The target is a peptidoglycan-binding protein from Pseudonocardiaceae, or possibly one domain of it. Its site is made mostly of loops, rich in small and polar residues, next to a tyrosine and an asparagine in a helical segment.

Target sequence: MFAGVAGASASADGSASDPVSNVAPAGSVQAMAKMSHSAAKAELDAAGIGISSSGGCSDRQTPTCTSLEQVNSASIAGAKTLKSASGCGLTVTGGTEVGHASGTYSHYNGYKLDFSMSSCLTNYITGNFTSIGGSKWEAPSGNVYFNESNHWDVTFYNSGS

Starting minibinder, 63 residues: GPTAQERADFANGLEELGYTALWLARQVRAGNANDPAVKLWLRKHAEDRREFAERQRRFIAKL

Structure prediction before any mutation:
């Protein structure tokens, strides 16, 4: 099996060293509203978006958990828009838990969600968004989709997809 | 000096490294050091600390 966990988790997050991930588009005020894990999960459940954790847990302080604690409301709204616009099955596999690259627009700060790789999602992203190099695509919203081999790392600056 | 955002980002980076280190310590004490996933996290954590050290030096220089 391709060891995408290591490659995806370690360097591909595009944190402080990635100029695109450090630039917020206009209107990022909504991105500052923080949600509890339970509230964010309820919204994902209602939208039919799955959540998966290799550790079977949601503790933000454990790197193998998938936590939505302190996630920005814009990130959850963006995930819901992505679900409806793409028509794909979506499963969140990374949220606000530790173990990701640090930075202003990081997982820990609530800006990023990881989604399971699927051909549906890959075809949607690469067919509709603009390649900006480095295995990244930019949506019209300004959100950035990073192909980390075994998952898509998405930075939600805004509620759109 | 560093901006409010730079201070918050630096503090969050310290927190992330700290929580990951504590989790790894628990894994090692529990006898899980040879678990392939734990080995992977041990290596990643070493890389993250090395990268963060440069970010820490830059932060200190702004004080």
């Amino acid at each position: 099996m391709f060891a995408g966990v290591a490659g995806a988790s370690a360097s591909a997050d595009g944190s402080a060293s990635d100029p695109v991930s450090n630039v917020a588009p206009a209107g990022s005020v909504q991105a500052m509203a923080k949600m509890s894990h339970s509230a964010a999960k309820a919204e994902l459940d209602a939208a039919g978006i799955g959540i998966s954790s290799s550790g079977g847990c949601s503790d933000r302080q454990t790197p193998t958990c998938t936590s939505l604690e302190q996630v920005n409301s814009a990130s959850i709204a963006g995930a819901k828009t992505l679900k409806s616009a793409s028509g794909c099955g979506l499963t969140v596999t990374g949220g606000t838990e530790v173990g990701h690259a640090s930075g202003t627009y990081s997982h820990y700060n609530g800006y990023k969600l990881d989604f399971s790789m699927s051909s549906c999602l890959t075809n949607y992203i690469t067919g509709n968004f603009t390649s900006i190099g480095g295995s990244k695509w930019e949506a019209p919203s300004g959100n950035v989709y990073f192909n980390e081999s075994n998952h898509w790392d998405v930075t939600f600056y805004n509620s759109g997809s | 000096g560093p901006t409010a955002q730079e201070r918050a980002d630096f503090a969050n980076g310290l927190e992330e490294l700290g929580y990951t280190a504590l989790w790894l310590a628990r894994q090692v004490r529990a006898g899980n050091a040879n678990d392939p996933a734990v080995k992977l996290w041990l290596r990643k954590h070493a890389e993250d600390r090395r990268e963060f050290a440069e970010r820490q030096r830059r932060f200190i220089a702004k004080l």

Every structure here is computed, and every outcome is inferred from those predictions rather than measured.

Two binder helices face the site. On helix 1, D9, N12 and E15 form hydrogen bonds across target T104, Y108 and N109, while Y19 and W23 lie against target V98 and the Q61–T64 loop. From helix 2, W41 joins them at that loop and R55 bonds to target S102. Each design is compared with the template, meaning the best design so far.

What does D9E do on binder helix 1?

Result: It brings a predicted loss. D9 hydrogen-bonds to target T104 and N109, whereas E9 only grazes these residues and Y111. The pose shifts, and binder K44 comes to rest on target H100. Since the charge is unchanged, the extra methylene probably misplaces the carboxylate.

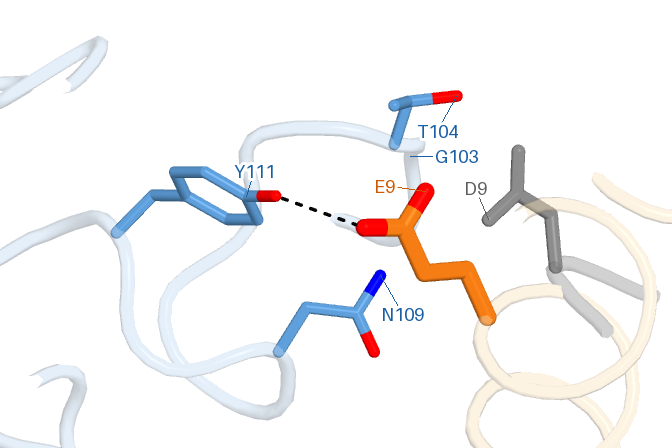
Binder D9E beside target G103, T104, N109 and Y111, with the old side chain gray, the new one orange and target residues blue. Here and below, any dashes link polar atoms that lie close in one sampled model; some don't hold up in repeat predictions, and the text doesn't count them.

How does the binder fare with W23T/W41L, one substitution on each helix?

Result: It is far less likely to bind, by the model, and has no reliable placement. W23 covered target T62, P63 and T64, and W41 covered target P63, T64 and G99. Smaller side chains probably cannot replace broad indole rings against this loop, though neither substitution is tested alone.

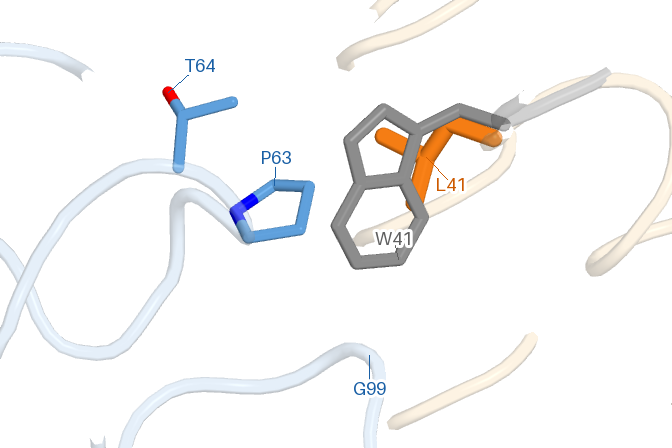
Binder W41L, with the variant laid onto the template's pose, near target P63, T64 and G99.

What follows when D9H puts an imidazole on helix 1?

Result: The design scores below the template. H9 touches target N109 and hydrogen-bonds to target Y111, but the aspartate's bonds to T104 and N109 are gone. The new bond apparently does not repay that loss.

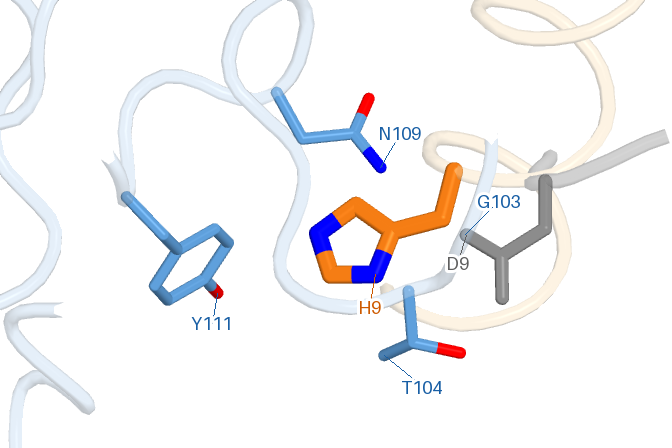
Binder D9H with target G103, T104, N109 and Y111.

What is the effect of T20S/F52R?

Result: A large predicted loss follows, with no dependable pose. In the template, T20 only brushes target V98 and G99, and F52 only brushes target S102. Such light contacts do not explain the size of the loss.

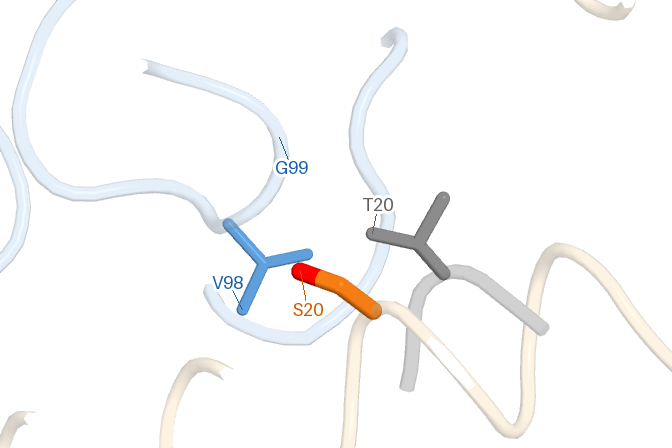
Binder T20S next to target V98 and G99.

How does A37E/L40H, on helix 2, compare with the template?

Result: It is a better predicted binder. A37 had no lasting contact, but E37 hydrogen-bonds to target S54 and leans on T64. L40 skimmed target V5, while H40 bonds to the backbone of target A12. Both polar side chains offer bonds that hydrocarbons cannot, so either may contribute. This design becomes the template.

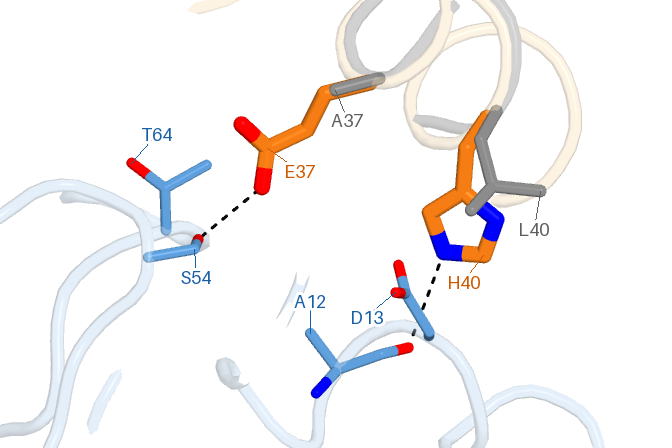
Binder A37E/L40H, with the old binder laid onto the new pose, near target A12, D13, S54 and T64.

What happens with E37F/F52M?

Result: The pair is predicted to be very damaging, and the binder's position becomes uncertain. Phenylalanine cannot reproduce the bond from E37 to target S54, and methionine replaces a ring that lightly touched target S102. Their shares of the loss are unknown.

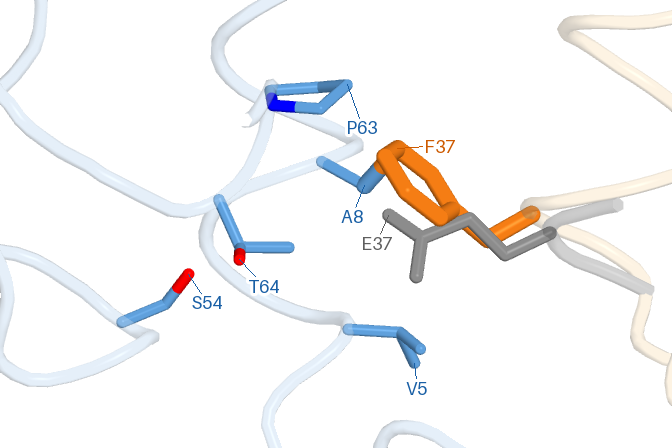
Binder E37F among target V5, A8, S54, P63 and T64.

What does reversing a charge with D48R do?

Result: It gives a predicted gain. D48 hardly reached target G99, whereas R48 hydrogen-bonds to the backbone of target G99 and H100 and lies along H100 and A101. A long side chain tipped with hydrogen-bond donors plausibly suits the loop's exposed carbonyls. The pose shifts and binder K44 loses its own bond to G99. D48R is carried forward.

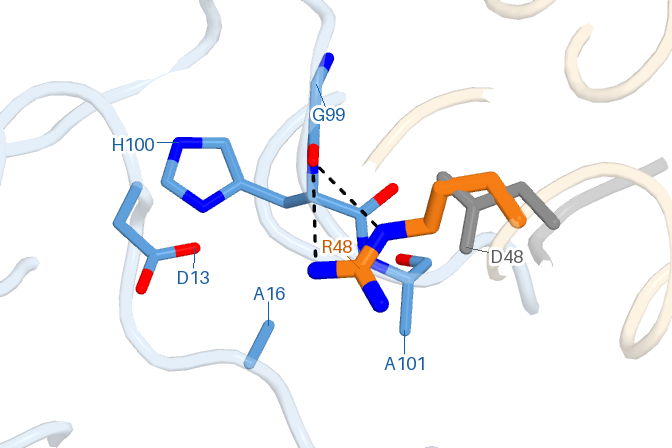
Binder D48R with target D13, A16, G99, H100 and A101.

How does helix 1 respond to E15P?

Result: The design scores far below the template. E15 rests on target Y108 and hydrogen-bonds to it, while P15 makes no persistent contact. Bonds from binder D9 to target N109 and from binder R55 to target S102 also disappear. Proline lacks a backbone NH and may distort the helix, spreading the damage.

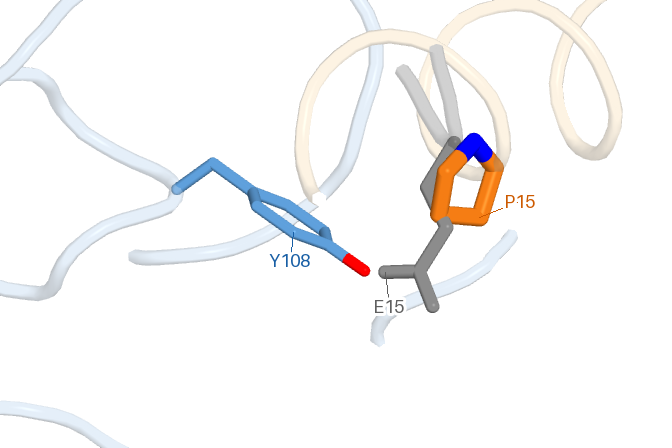
Binder E15P beside target Y108.

What comes of combining N12Y/R48S?

Result: This is a much poorer predicted binder, with no trustworthy pose. N12 sat against target Y108 and bonded to N109, where a tyrosine may be too bulky. Serine is probably too short to match the reach of R48 to target G99, H100 and A101. Either substitution could be responsible.

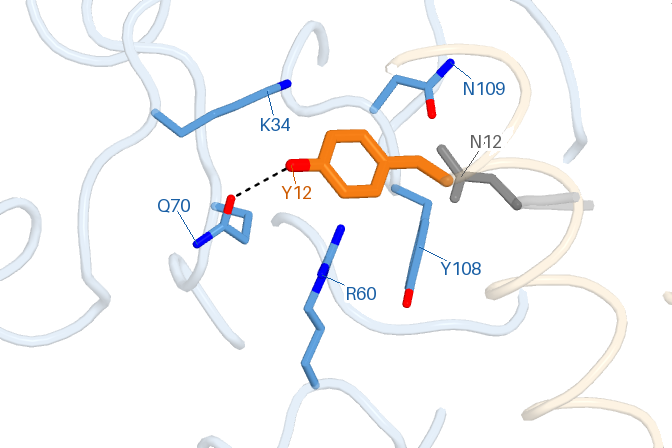
Binder N12Y with target K34, R60, Q70, Y108 and N109.

Where does D9R/T20V stand against the template?

Result: It scores far below. R9 still touches target T104 but lacks the aspartate's bonds to T104 and N109. V20 settles against target V98, the pose moves, and binder R48 loses its bond to target G99. The lost polar contacts seem to outweigh the added hydrophobic one.

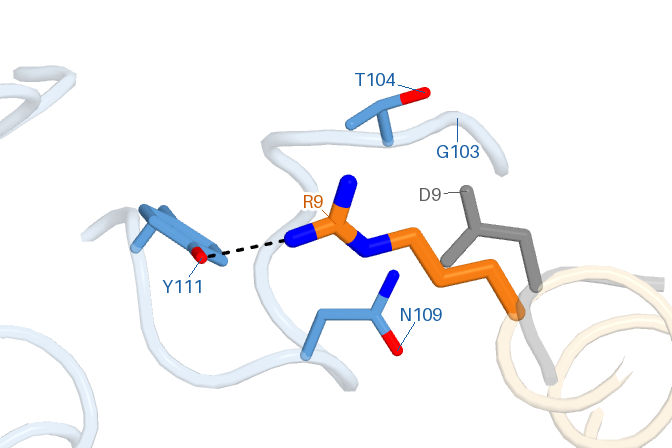
Binder D9R near target G103, T104, N109 and Y111.

What if D9N exchanges the acid for its amide?

Result: The predicted loss is large. N9 keeps the packing on target T104 and the bonds to T104 and N109, so the contacts do not account for it. Taken with glutamate and histidine here, this suggests that both negative charge and short reach matter.

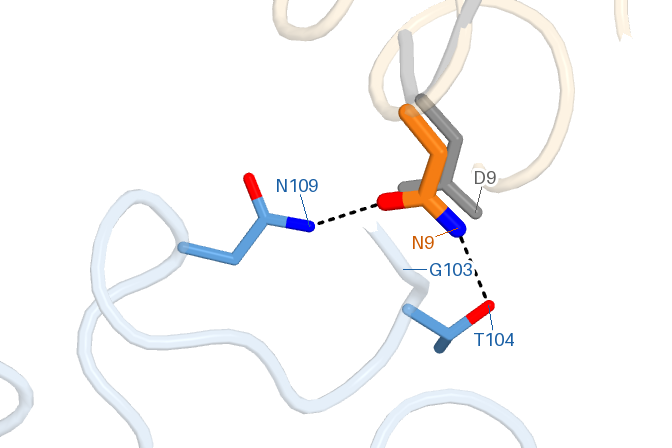
Binder D9N alongside target G103, T104 and N109.

How does E16A/K44R change the prediction?

Result: The pair is predicted to be advantageous. Binder A16 touches target V98 and Y108 as E16 did, and R44, like K44, makes only glancing contact. As the pose shifts, binder F52 closes onto target S102 and binder R48 gives up its backbone bond to target H100. Removing a charge beside valine and an aromatic ring may help, but neither substitution is isolated. Both enter the template.

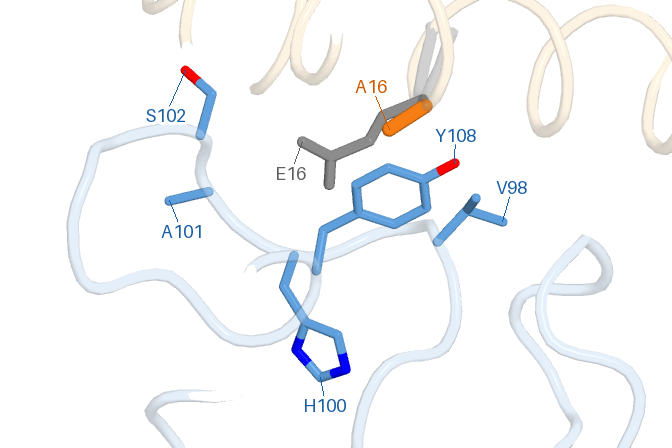
Binder E16A with target V98, H100, A101, S102 and Y108.

What do the neighboring substitutions E51K/F52H do?

Result: They make the design far less likely to bind, by the model, and no convincing complex emerges. E51 scarcely met target A101, while F52 lay against target S102. The charge reversal, the more polar ring or their combination could be at fault.

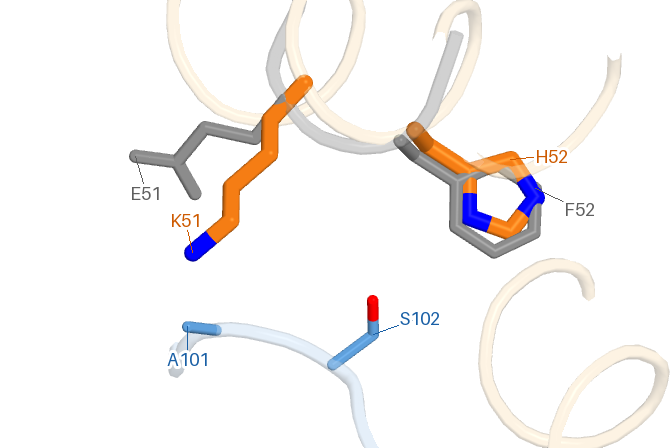
Binder E51K/F52H, with the variant laid onto the template's pose, beside target A101 and S102.

What is the outcome of Y19A/R48F?

Result: The design is a poorer predicted binder. A19 still meets target Q61 and V98, though alanine offers less surface than tyrosine. F48 spreads over target A16, G99, H100 and A101 but cannot make arginine's bond to the G99 backbone. Either sacrifice may underlie the loss.

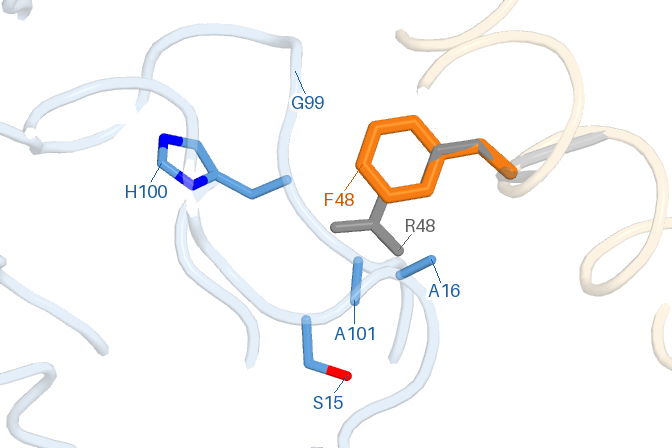
Binder R48F, with the old binder laid onto the new pose, near target S15, A16, G99, H100 and A101.

How does the design with E37T/F52H fare?

Result: It is predicted to be tolerated, scoring about level with the template, which is retained. In a shifted pose, T37 touches target F2 instead of S54 and T64, and H52 has no regular contact where F52 met target S102. Neither E37 nor F52 therefore seems indispensable, which hints that E51K had a part in the earlier E51K/F52H loss.

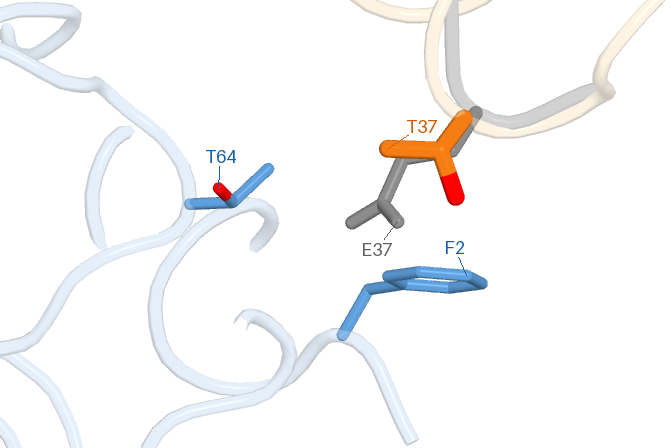
Binder E37T, with the old binder laid onto the new pose, near target F2 and T64.

What happens when Y19L swaps an aromatic side chain for an aliphatic one?

Result: There is a large predicted loss, and the binder cannot be placed with confidence. Y19 lay against target Q61 and V98, where branched leucine may fit less well than a flat ring. Alanine kept those contacts in Y19A/R48F, so shape is a likelier explanation than size alone.

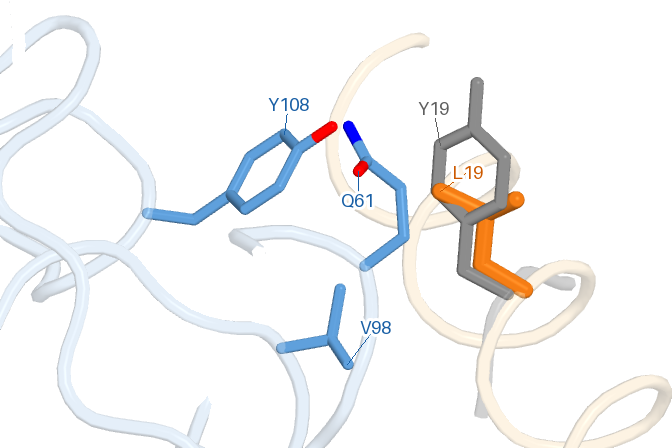
Binder Y19L, with the variant laid onto the template's pose, near target Q61, V98 and Y108.

What does E15I do to the interface?

Result: It is predicted to be highly damaging and leaves the pose unresolved. Isoleucine cannot form the hydrogen bond that E15 makes to target Y108. Proline could not either, which points to that bond, although both residues also favor helices less than glutamate does.

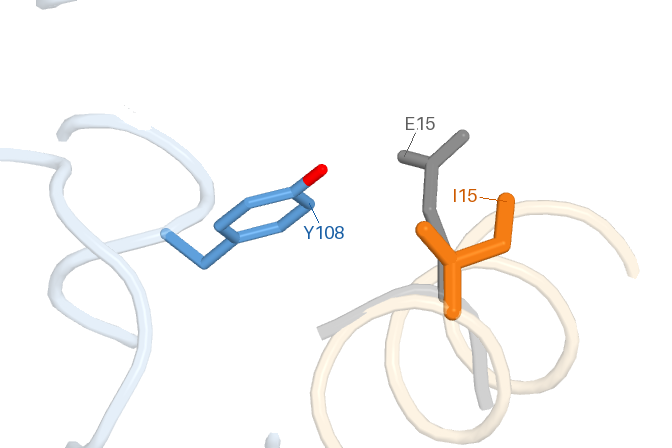
Binder E15I, with the variant laid onto the template's pose, beside target Y108.

How does D9E/E37P compare?

Result: It scores below the template. E9 holds a bond to target T104 but misses N109, and P37 forfeits the bond to target S54 while just brushing T64. This agrees with the loss from D9E alone, leaving the proline's share unclear.

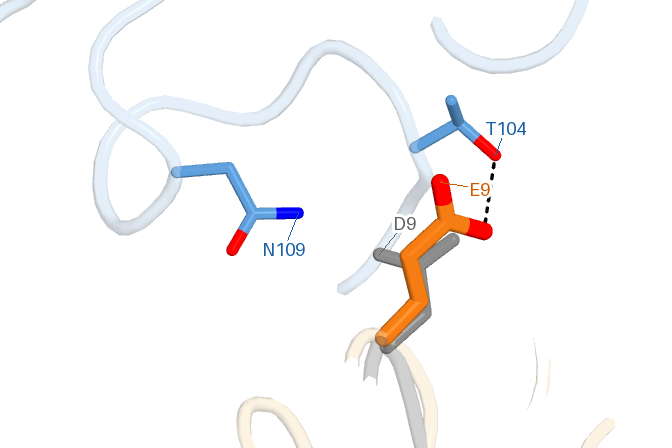
Binder D9E, with the old binder laid onto the new pose, beside target T104 and N109.

What is predicted for E15Q/R48W?

Result: It is a far poorer predicted binder, without a credible pose. Glutamine removes the charge facing target Y108, and tryptophan puts a rigid ring where flexible arginine bonded to the backbone of target G99. Both can form hydrogen bonds, so charge or geometry may matter, but their effects cannot be separated.

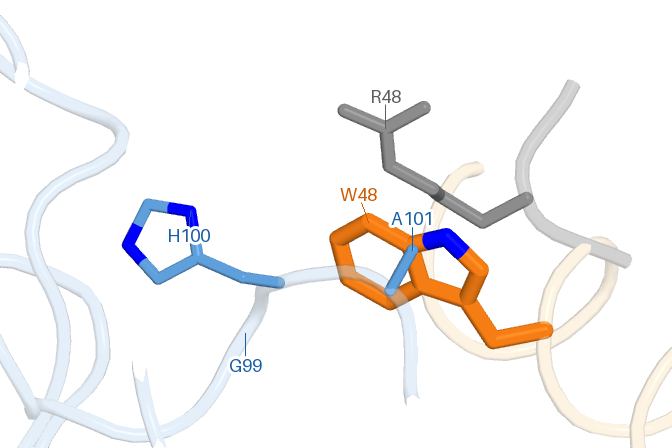
Binder R48W with target G99, H100 and A101.

The best design overall carries E16A/A37E/L40H/K44R/D48R. It is a far better predicted binder than the start, and its interface is modelled with confidence.

Its sequence: GPTAQERADFANGLEALGYTALWLARQVRAGNANDPEVKHWLRRHAERRREFAERQRRFIAKL

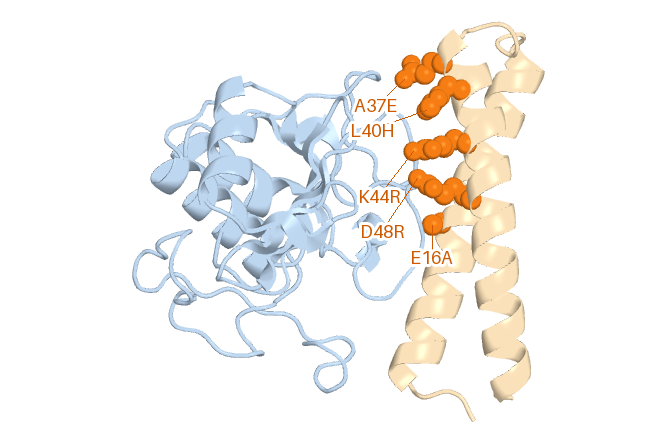
The whole final complex, with the target pale blue, the binder pale orange and side chains that differ from the start as orange spheres.

On binder helix 1, the predictions favor precisely placed polar groups. The clearest case is a short acid at position 9, bonding to target T104 and N109, since every design that replaces it scores lower. Glutamate at 15 suits target Y108, and asparagine at 12 bridges Y108 and N109, though it is varied only in a pair. Alanine suffices at binder position 16, beside target V98.

At the target's Q61–T64 loop, the predictions favor flat aromatic surfaces: tyrosine at binder position 19 and, on joint evidence, tryptophans at 23 and 41. On helix 2 they favor arginine at 48, reaching the backbone of target G99, while binder R55, never varied, bonds to target S102. Binder E37 and F52 add contacts but appear more negotiable.

The predictions argue against lengthening or neutralizing binder D9, placing proline or isoleucine at 15 or leucine at 19, and shrinking both tryptophans. Every design that replaces R48 also scores lower, though each carries a second substitution. Against this loop-rich site, added hydrophobic contact does not appear to make up for losing the hydrogen bonds at binder positions 9 and 48.